User: Which surface does my nanobody cover on its target, an ABC-type transport auxiliary lipoprotein component domain-containing protein from Syntrophaceae?

Target: MNRTAMLILSALALLAASCASNRPAQFYTLNPAAAQTAAAPADCAVSVGPVFVPAAVDRPQIVLLTGPNQVFISEFDRWAAPLKEDIPRVVAHNLASLLGTSQVTVFPQSTALEASYRVVIDILQMESVSGKEIILDARWTVSSPKDGRALNNRMRIAEPARGGGYAELVAAHSRAFAQLSGRIADTIREMERQKQ

Starting nanobody: QVQLQESGGGLVQAGGSLRLSCAASGRTLSDYTVGWFRQAPGKEREFVAAIIWSSGYAYDADSVKGRFAISRDNAKNTVYLQMNSLKPEDTAVYYCAAPDDSKTGSSDSVYDYWGQGTQVTVSS

Folding the sequences together gives this model.
Amino acid sequence: MNRTAMLILSALALLAASCASNRPAQFYTLNPAAAQTAAAPADCAVSVGPVFVPAAVDRPQIVLLTGPNQVFISEFDRWAAPLKEDIPRVVAHNLASLLGTSQVTVFPQSTALEASYRVVIDILQMESVSGKEIILDARWTVSSPKDGRALNNRMRIAEPARGGGYAELVAAHSRAFAQLSGRIADTIREMERQKQ
Amino acid sequence: QVQLQESGGGLVQAGGSLRLSCAASGRTLSDYTVGWFRQAPGKEREFVAAIIWSSGYAYDADSVKGRFAISRDNAKNTVYLQMNSLKPEDTAVYYCAAPDDSKTGSSDSVYDYWGQGTQVTVSS
């Protein structure tokens, strides 16, 4: 091996060592956290979405609120999927558990069942307060396409993020969406009662 | 304004039961979440359980899951915390709390009105 080949191999080794020292990005998903219901199963089909997300958090990186007017945006801690996709997925899973039915789909879906109810969610605030808690503030509308009825409401949810790490922040967000889903399920059951 | 009054605290042997009550006055609880928190000496206040009044949807802290149950009585404008299988670690002052609007969660930051507290002491 000549002197030039040794220099090239040494340069390649240095480049490889540099790349190997980087910390990998961590990717997080919301987890369905709603408890199973003891109530009778709802006999209705539900379509979840669209979900509107505030521009400030509508990005791959998880955004932390670190002061009254200050955020930290980590390049190494990311949502595994866009929030506009992950939120409807987790709410649909929660609603299936809360309503005791498998007839819950995510909008838009070309093979979706005919929906009895459509759920639109407008996220007004989705904050990860560093070292403290998450805040979810959302408005939703449940509408019945067949009879034109609609109900809407708003809820603000705060969940502590014990330990302060990103995994705990994401777990706290997941608990908040479970509570939001509980309120949406109540709205659907109220509209079902009104049909009689 | 809402005023909250806890009752039902006391001394109990480990393994025993108590039922705490939170009576509300000044306003009905029909649209509110009601939460229970507790604070042991020298510790931070911690979440115990909450109920969303309108739906009856209830949730609780892992430390009390399966042992405590929260419920409501619309006619009496009262929330109950049934505490079973009590442990010495459950010794604390217990507070009920409610927000002034449609807020919920296990973080104390969403609760605006607080009762004065009731002492629960669990002896070994």
């Amino acid at each position: 091996m000549n002197r030039t080949a040794m220099l090239i191999l040494s340069a390649l080794a240095l480049l490889a060592a540099s790349c190997a020292s980087n910390r990998p990005a961590q990717f997080y998903t919301l987890n369905p956290a709603a408890a199973q219901t003891a109530a009778a199963p709802a006999d209705c089909a539900v379509s979840v979405g669209p979900v509107f997300v505030p521009a400030a958090v509508d990005r791959p990186q998880i955004v932390l609120l670190t002061g009254p007017n200050q955020v930290f945006i980590s390049e190494f801690d990311r949502w595994a999927a866009p929030l506009k996709e992950d939120i409807p997925r987790v709410v649909a899973h929660n609603l299936a558990s809360l309503l005791g039915t498998s007839q819950v789909t995510v909008f838009p879906q070309s093979t979706a069942l005919e929906a009895s109810y459509r759920v639109v969610i407008d996220i007004l605030q989705m904050e990860s307060v560093s070292g403290k808690e998450i805040i979810l503030d959302a408005r939703w509308t449940v509408s019945s396409p067949k009879d034109g009825r609609a109900l809407n409401n708003r809820m603000r949810i705060a969940e502590p993020a014990r330990g302060g790490g990103y995994a705990e922040l994401v777990a706290a967000h997941s608990r908040a969406f479970a509570q939001l889903s509980g309120r949406i399920a109540d709205t659907i059951r109220e509209m079902e009662r009104q049909k009689q | 304004q809402v005023q909250l009054q806890e009752s039902g605290g006391g001394l109990v042997q480990a393994g025993g039961s108590l039922r705490l009550s939170c009576a509300a006055s000044g306003r009905t609880l029909s649209d509110y979440t009601v939460g229970w928190f507790r604070q042991a000496p020298g510790k931070e206040r911690e979440f115990v359980a909450a109920i969303i009044w309108s739906s009856g949807y209830a949730y609780d802290a892992d430390s009390v899951k399966g042992r405590f149950a929260i419920s409501r009585d619309n006619a009496k404008n009262t929330v109950y915390l049934q505490m079973n299988s009590l442990k010495p670690e459950d010794t604390a002052v217990y507070y009920c709390a409610a927000p002034d609007d449609s807020k919920t969660g296990s973080s104390d930051s969403v609760y605006d009105y607080w009762g004065q507290g009731t002492q629960v002491t669990v002896s070994s």

Advisor: It covers a beta strand and a neighbouring helix. The nanobody's CDR3 loop pairs backbone to backbone with the target strand at Arg156 and Ala158, while CDR2 lies against the target helix carrying Gln179, Arg183 and Asp186. Numbering is sequential along each chain and follows no antibody scheme. All structures and mutation effects here come from computation, with no experimental measurement.

User: What does Ser107Arg do in CDR3?

Advisor: It scores far below the starting design, which remains the running best. Ser107 hydrogen-bonds to target Glu133, pairs with the backbone of Ala158 and rests against Ala158 and Glu159. Arginine might seem suited to those acidic neighbours, but the mutant has no reliable modelled placement, perhaps because so long a side chain lacks room.

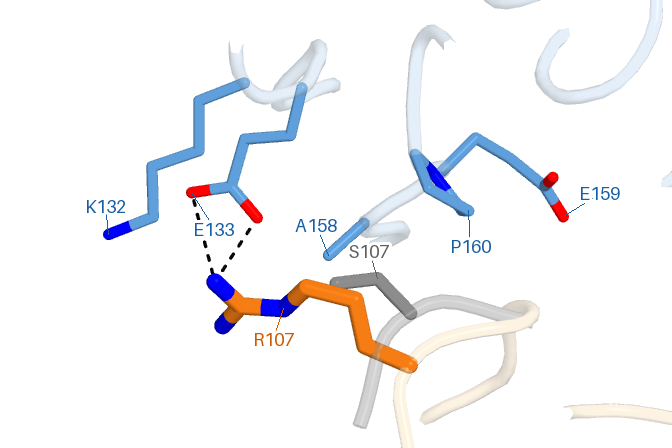
Ser107Arg, with the old side chain in gray, the new one in orange and target residues including Glu133, Ala158 and Glu159 in blue. The close-ups each come from a single predicted structure, whose polar contacts are dashed; a bond that most other predictions lack is treated as absent in the text.

User: And Ser102Thr?

Advisor: Predicted affinity is about the same, so serine stays. Threonine keeps this CDR3 position's hydrogen bond to the backbone of target Arg154 but loses the backbone pairing with Arg156. The bond from binder Ser54 to target Arg183 also goes, at no evident net cost.

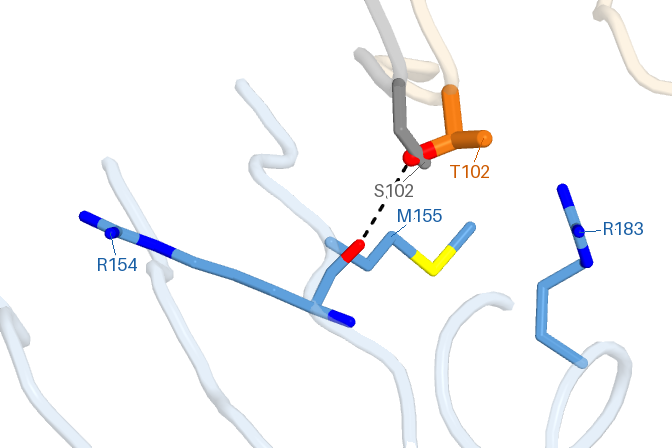
Ser102Thr beside target Arg154, Met155 and Arg183.

User: What about the same swap further along, Ser106Thr?

Advisor: It is predicted to destabilize the complex greatly and is dropped. Ser106 pairs with the backbone of target Ala158 and bonds to Glu159 through both backbone and side chain. With threonine, the docking becomes uncertain. Since the hydroxyl survives, the likely problem is the extra methyl branching next to the backbone.

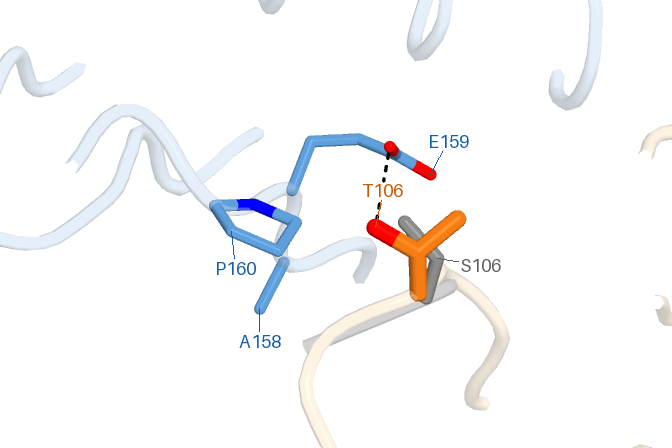
Ser106Thr beside target Ala158, Glu159 and Pro160.

User: How does Thr104Phe fare?

Advisor: It scores below the running best, so threonine stays. In the middle of CDR3, Thr104 sits against target Met155 and Ile157 while its backbone pairs with Arg156 and Ala158. The mutant yields no dependable arrangement, suggesting that the ring fits poorly despite those hydrophobic neighbours.

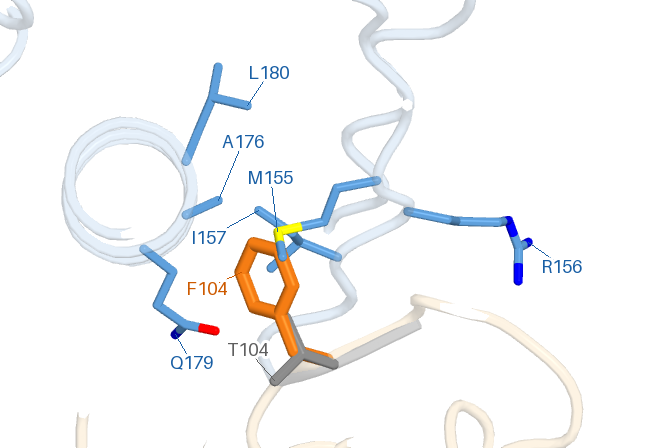
Thr104Phe laid onto the earlier design's pose, with target Met155, Ile157 and Gln179.

User: What if Ser55His, Ser106Lys and Val110Phe come together?

Advisor: Predicted affinity is much lower, and none is kept. Beforehand, binder Ser55 in CDR2 touches target Asp186, Ser106 bonds to target Glu159, and Val110 leans on target Ala158. Afterwards the nanobody cannot be placed with confidence. Every side chain grows, so crowding is plausible, but the trial singles out no mutation.

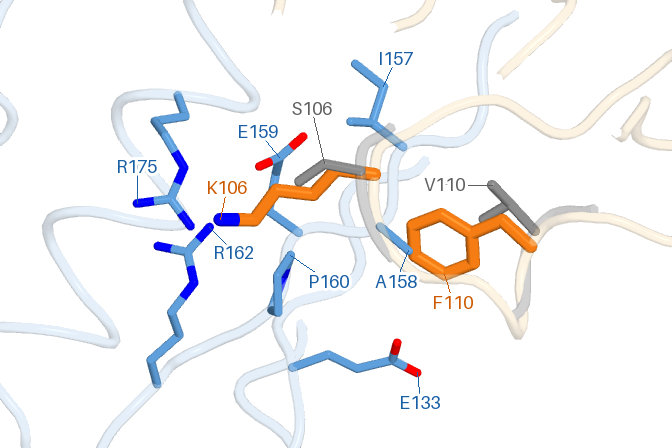
Ser106Lys and Val110Phe laid onto the earlier design's pose, with target Glu133, Ala158 and Glu159.

User: What happens with Tyr57Ile in CDR2?

Advisor: It scores above the starting design and becomes the running best. Tyrosine lies against target Leu98 and Gln179, whereas isoleucine keeps only Leu98. Elsewhere, binder Ser106 gains contact with target Pro160, while binder Ser54 and Ser55 lose theirs with Arg183 and Asp186. A wholly nonpolar side chain may suit the leucine better.

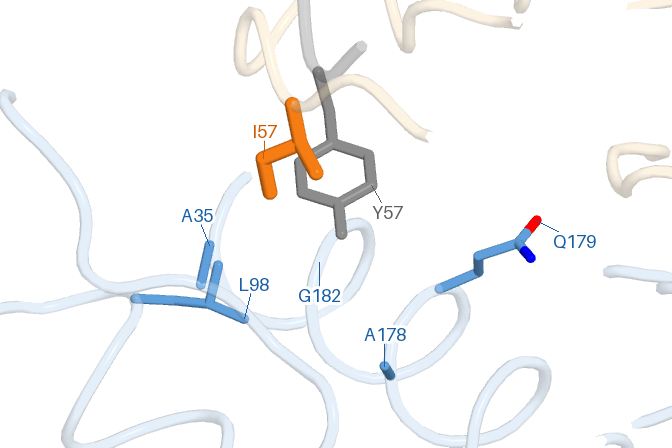
Tyr57Ile beside target Leu98, Gln179 and Gly182.

User: And Ile52Phe, Asp101Glu and Ser102Gln in one trial?

Advisor: The set is predicted to stabilize the complex, and all three carry forward. In CDR2, Ile52 only grazes target Arg183, but phenylalanine settles against it. Binder Asp101 brushes target Met155 and Arg183, while glutamate finds no lasting partner. Gln102 keeps the backbone pairing with target Arg156 and adds packing against Arg154. Binder Ser55 also regains target Asp186, now with a hydrogen bond. Fuller packing may explain the gain, though no single mutation can take the credit.

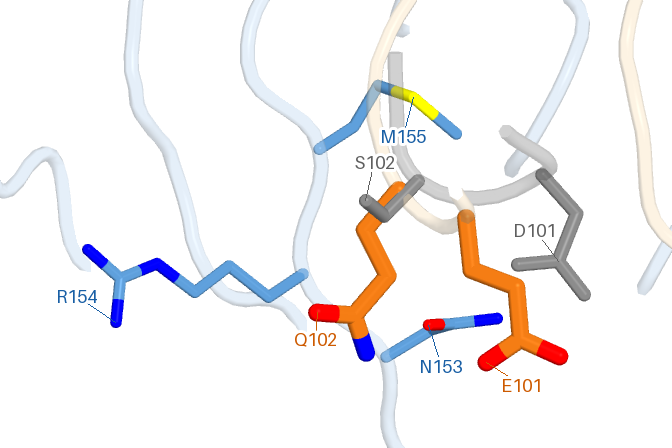
Ser102Gln and Asp101Glu beside target Asn153, Arg154 and Met155.

User: What does Lys103Tyr do?

Advisor: It scores far below the running best, so lysine stays. Both side chains rest against target Arg156, and binder Phe52 even gains contact with target Met155. Removing a positive charge beside an arginine sounds helpful, and the contacts do not explain the loss.

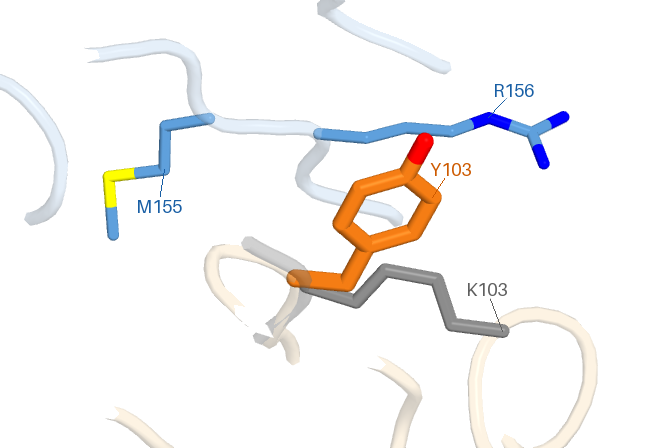
Lys103Tyr beside target Met155 and Arg156.

User: How about Ile57Phe?

Advisor: Predicted affinity is higher, making this the running best. In the preceding best design, Ile57 has come to touch target Asp186. Phenylalanine instead covers Leu98 and Gln179, and the backbone of binder Asp31 gains a hydrogen bond to target Arg183. The ring reaches the same partners as the original tyrosine, possibly without the cost of accommodating a hydroxyl.

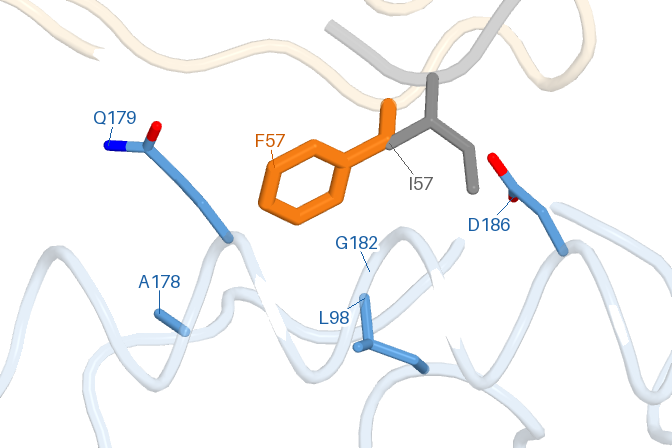
Ile57Phe beside target Leu98, Gln179 and Asp186.

User: What comes of Phe52Trp, Phe57Tyr and Gln102Thr?

Advisor: They score about level with the running best, which is unchanged. Trp52 covers target Gln179, Gly182 and Arg183 just as phenylalanine does. Tyr57 keeps target Leu98 but loses Gln179, and Thr102 keeps its backbone pairing but leaves target Arg154. The bond from binder Asp31 also disappears. These positions seem fairly tolerant, although opposing effects could be cancelling.

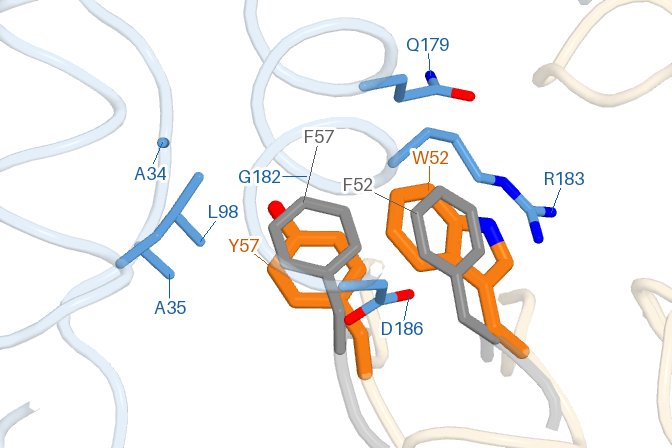
Phe52Trp and Phe57Tyr beside target Leu98, Gln179, Gly182 and Arg183.

User: And Ser55Arg with Thr104Ile and Ser107Gly?

Advisor: Together they are predicted to destabilize the complex severely and are discarded. The original side chains bond to target Asp186, pack against Met155 and Ile157, and bond to Glu133, respectively. No trustworthy placement emerges for the mutant. Each mutation removes a hydroxyl and changes size, so the cause cannot be pinned down.

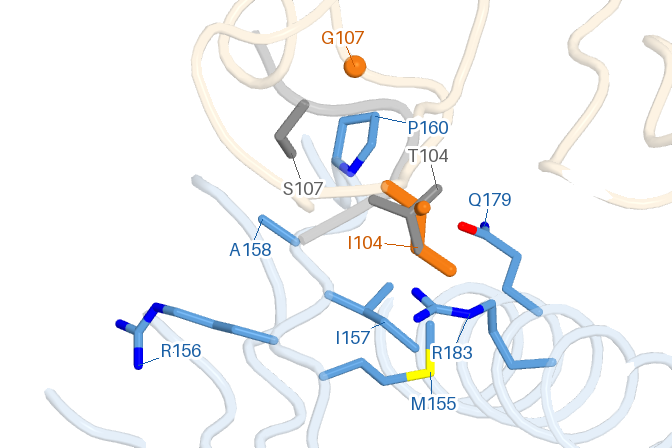
Thr104Ile and Ser107Gly beside target Met155, Ile157 and Ala158.

User: What about Phe52Leu, Tyr59Phe and Thr104Arg?

Advisor: Predicted affinity is far lower, so the running best stands. The mutant's position on the target is unresolved, leaving only the old contacts as clues. Leucine removes the ring lying on the target helix, Phe59 lacks the hydroxyl for bonding to target Gln179, and arginine brings a long, charged chain to the spot beside target Met155 and Ile157. Any of these could contribute.

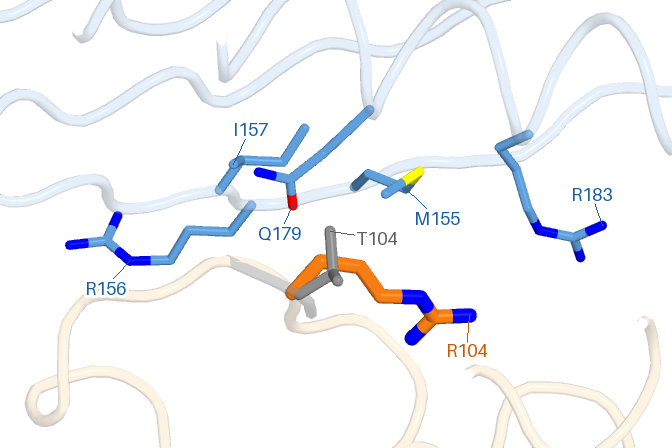
Thr104Arg beside target Met155, Ile157, Gln179 and Arg183.

User: How does Ser106Gly compare?

Advisor: Predicted affinity is essentially unchanged, and serine is retained. Glycine loses the side-chain bond to target Glu159 and the contact with Pro160 but preserves the backbone bonds to Ala158 and Glu159. Binder Thr104 also picks up target Gln179. Taken with Ser106Thr, this suggests that small size and backbone pairing matter more here than the hydroxyl.

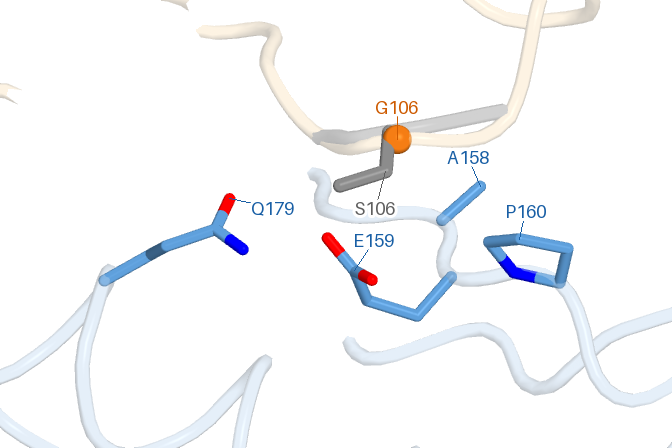
Ser106Gly beside target Ala158, Glu159 and Pro160.

User: And Thr104Val?

Advisor: It scores far below the running best and is not kept. Valine has nearly threonine's shape, retains the packing against target Met155 and Ile157 and the backbone pairing with Arg156 and Ala158, and adds contact with Gln179. The contacts therefore do not account for the drop. Threonine's hydroxyl may matter in another way, perhaps by supporting the loop's shape.

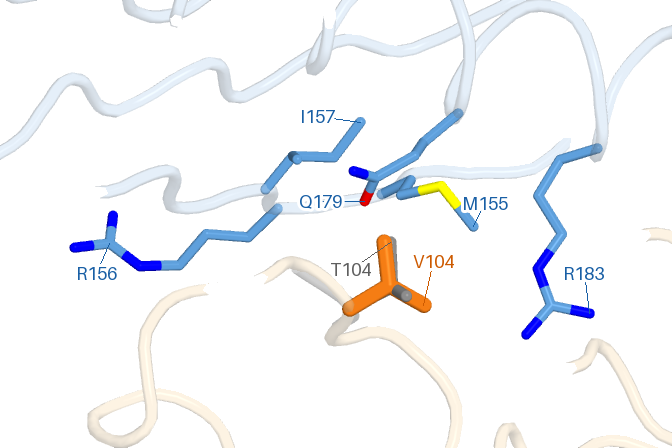
Thr104Val beside target Met155, Ile157 and Gln179.

User: What do Lys103Asp, Gly105Leu and Val110Trp do?

Advisor: They give much lower predicted affinity, and none carries forward. In the running best, Lys103 rests on target Arg156, the Gly105 backbone bonds to target Gln179, and Val110 touches target Ala158. The mutant has no convincing docked structure. Aspartate could in principle attract the arginine, but added bulk or the loss of glycine's flexibility may disrupt the loop. Their separate effects are unknown.

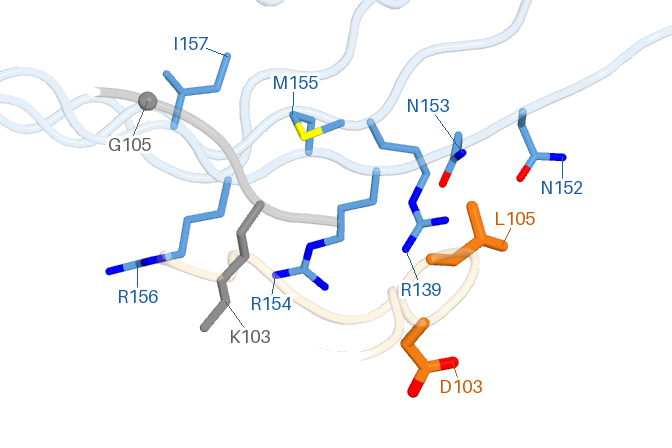
Gly105Leu and Lys103Asp laid onto the earlier design's pose, with target Arg154, Met155 and Arg156.

User: Which design is best overall, and what does this target want from a binder?

Advisor: The best carries Ile52Phe, Tyr57Phe, Asp101Glu and Ser102Gln. It scores far above the start, and its interface is predicted with confidence.

Final nanobody: QVQLQESGGGLVQAGGSLRLSCAASGRTLSDYTVGWFRQAPGKEREFVAAIFWSSGFAYDADSVKGRFAISRDNAKNTVYLQMNSLKPEDTAVYYCAAPDEQKTGSSDSVYDYWGQGTQVTVSS

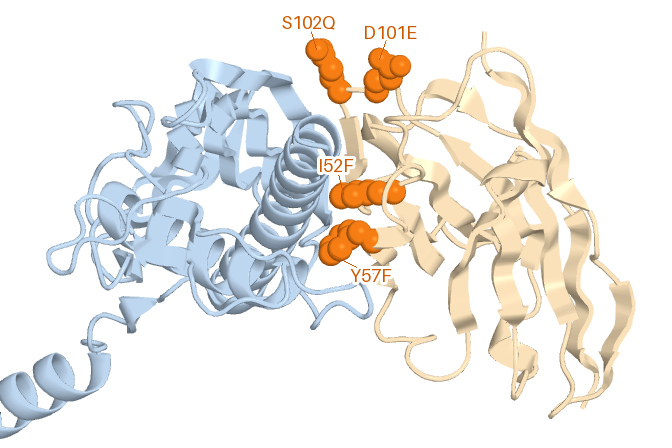
The whole final complex, with the target in pale blue, the binder in pale orange and side chains that differ from the start as orange spheres.

The predictions favor a CDR3 that pairs its backbone with target Arg156 and Ala158 and keeps its central side chains small. That means threonine at binder position 104, serine or glycine at 106, and probably Gly105, with Ser107 and Ser109 bonding to target Glu133. Binder Lys103 is preferred over tyrosine. Outside the loops, framework Glu44 forms a salt bridge with target Arg162, though no trial tests it.

Against the helical surface, they favor aromatic packing from CDR2: Phe52 over target Gln179, Gly182 and Arg183, and Phe57 against target Leu98 and Gln179. Binder Ser55 and Tyr59 add hydrogen bonds to target Asp186 and Gln179, while Asp31 and Thr33 in CDR1 bond to target Arg183. The evidence is clearest at position 57, since Phe52 arrives together with Glu101 and Gln102.

They disfavor added bulk at binder positions 104, 106 and 107, and even the conservative-looking Thr104Val and Ser106Thr. By these predictions, the place to build up packing is against the helix, while the strand-pairing core of CDR3 is best kept compact and polar.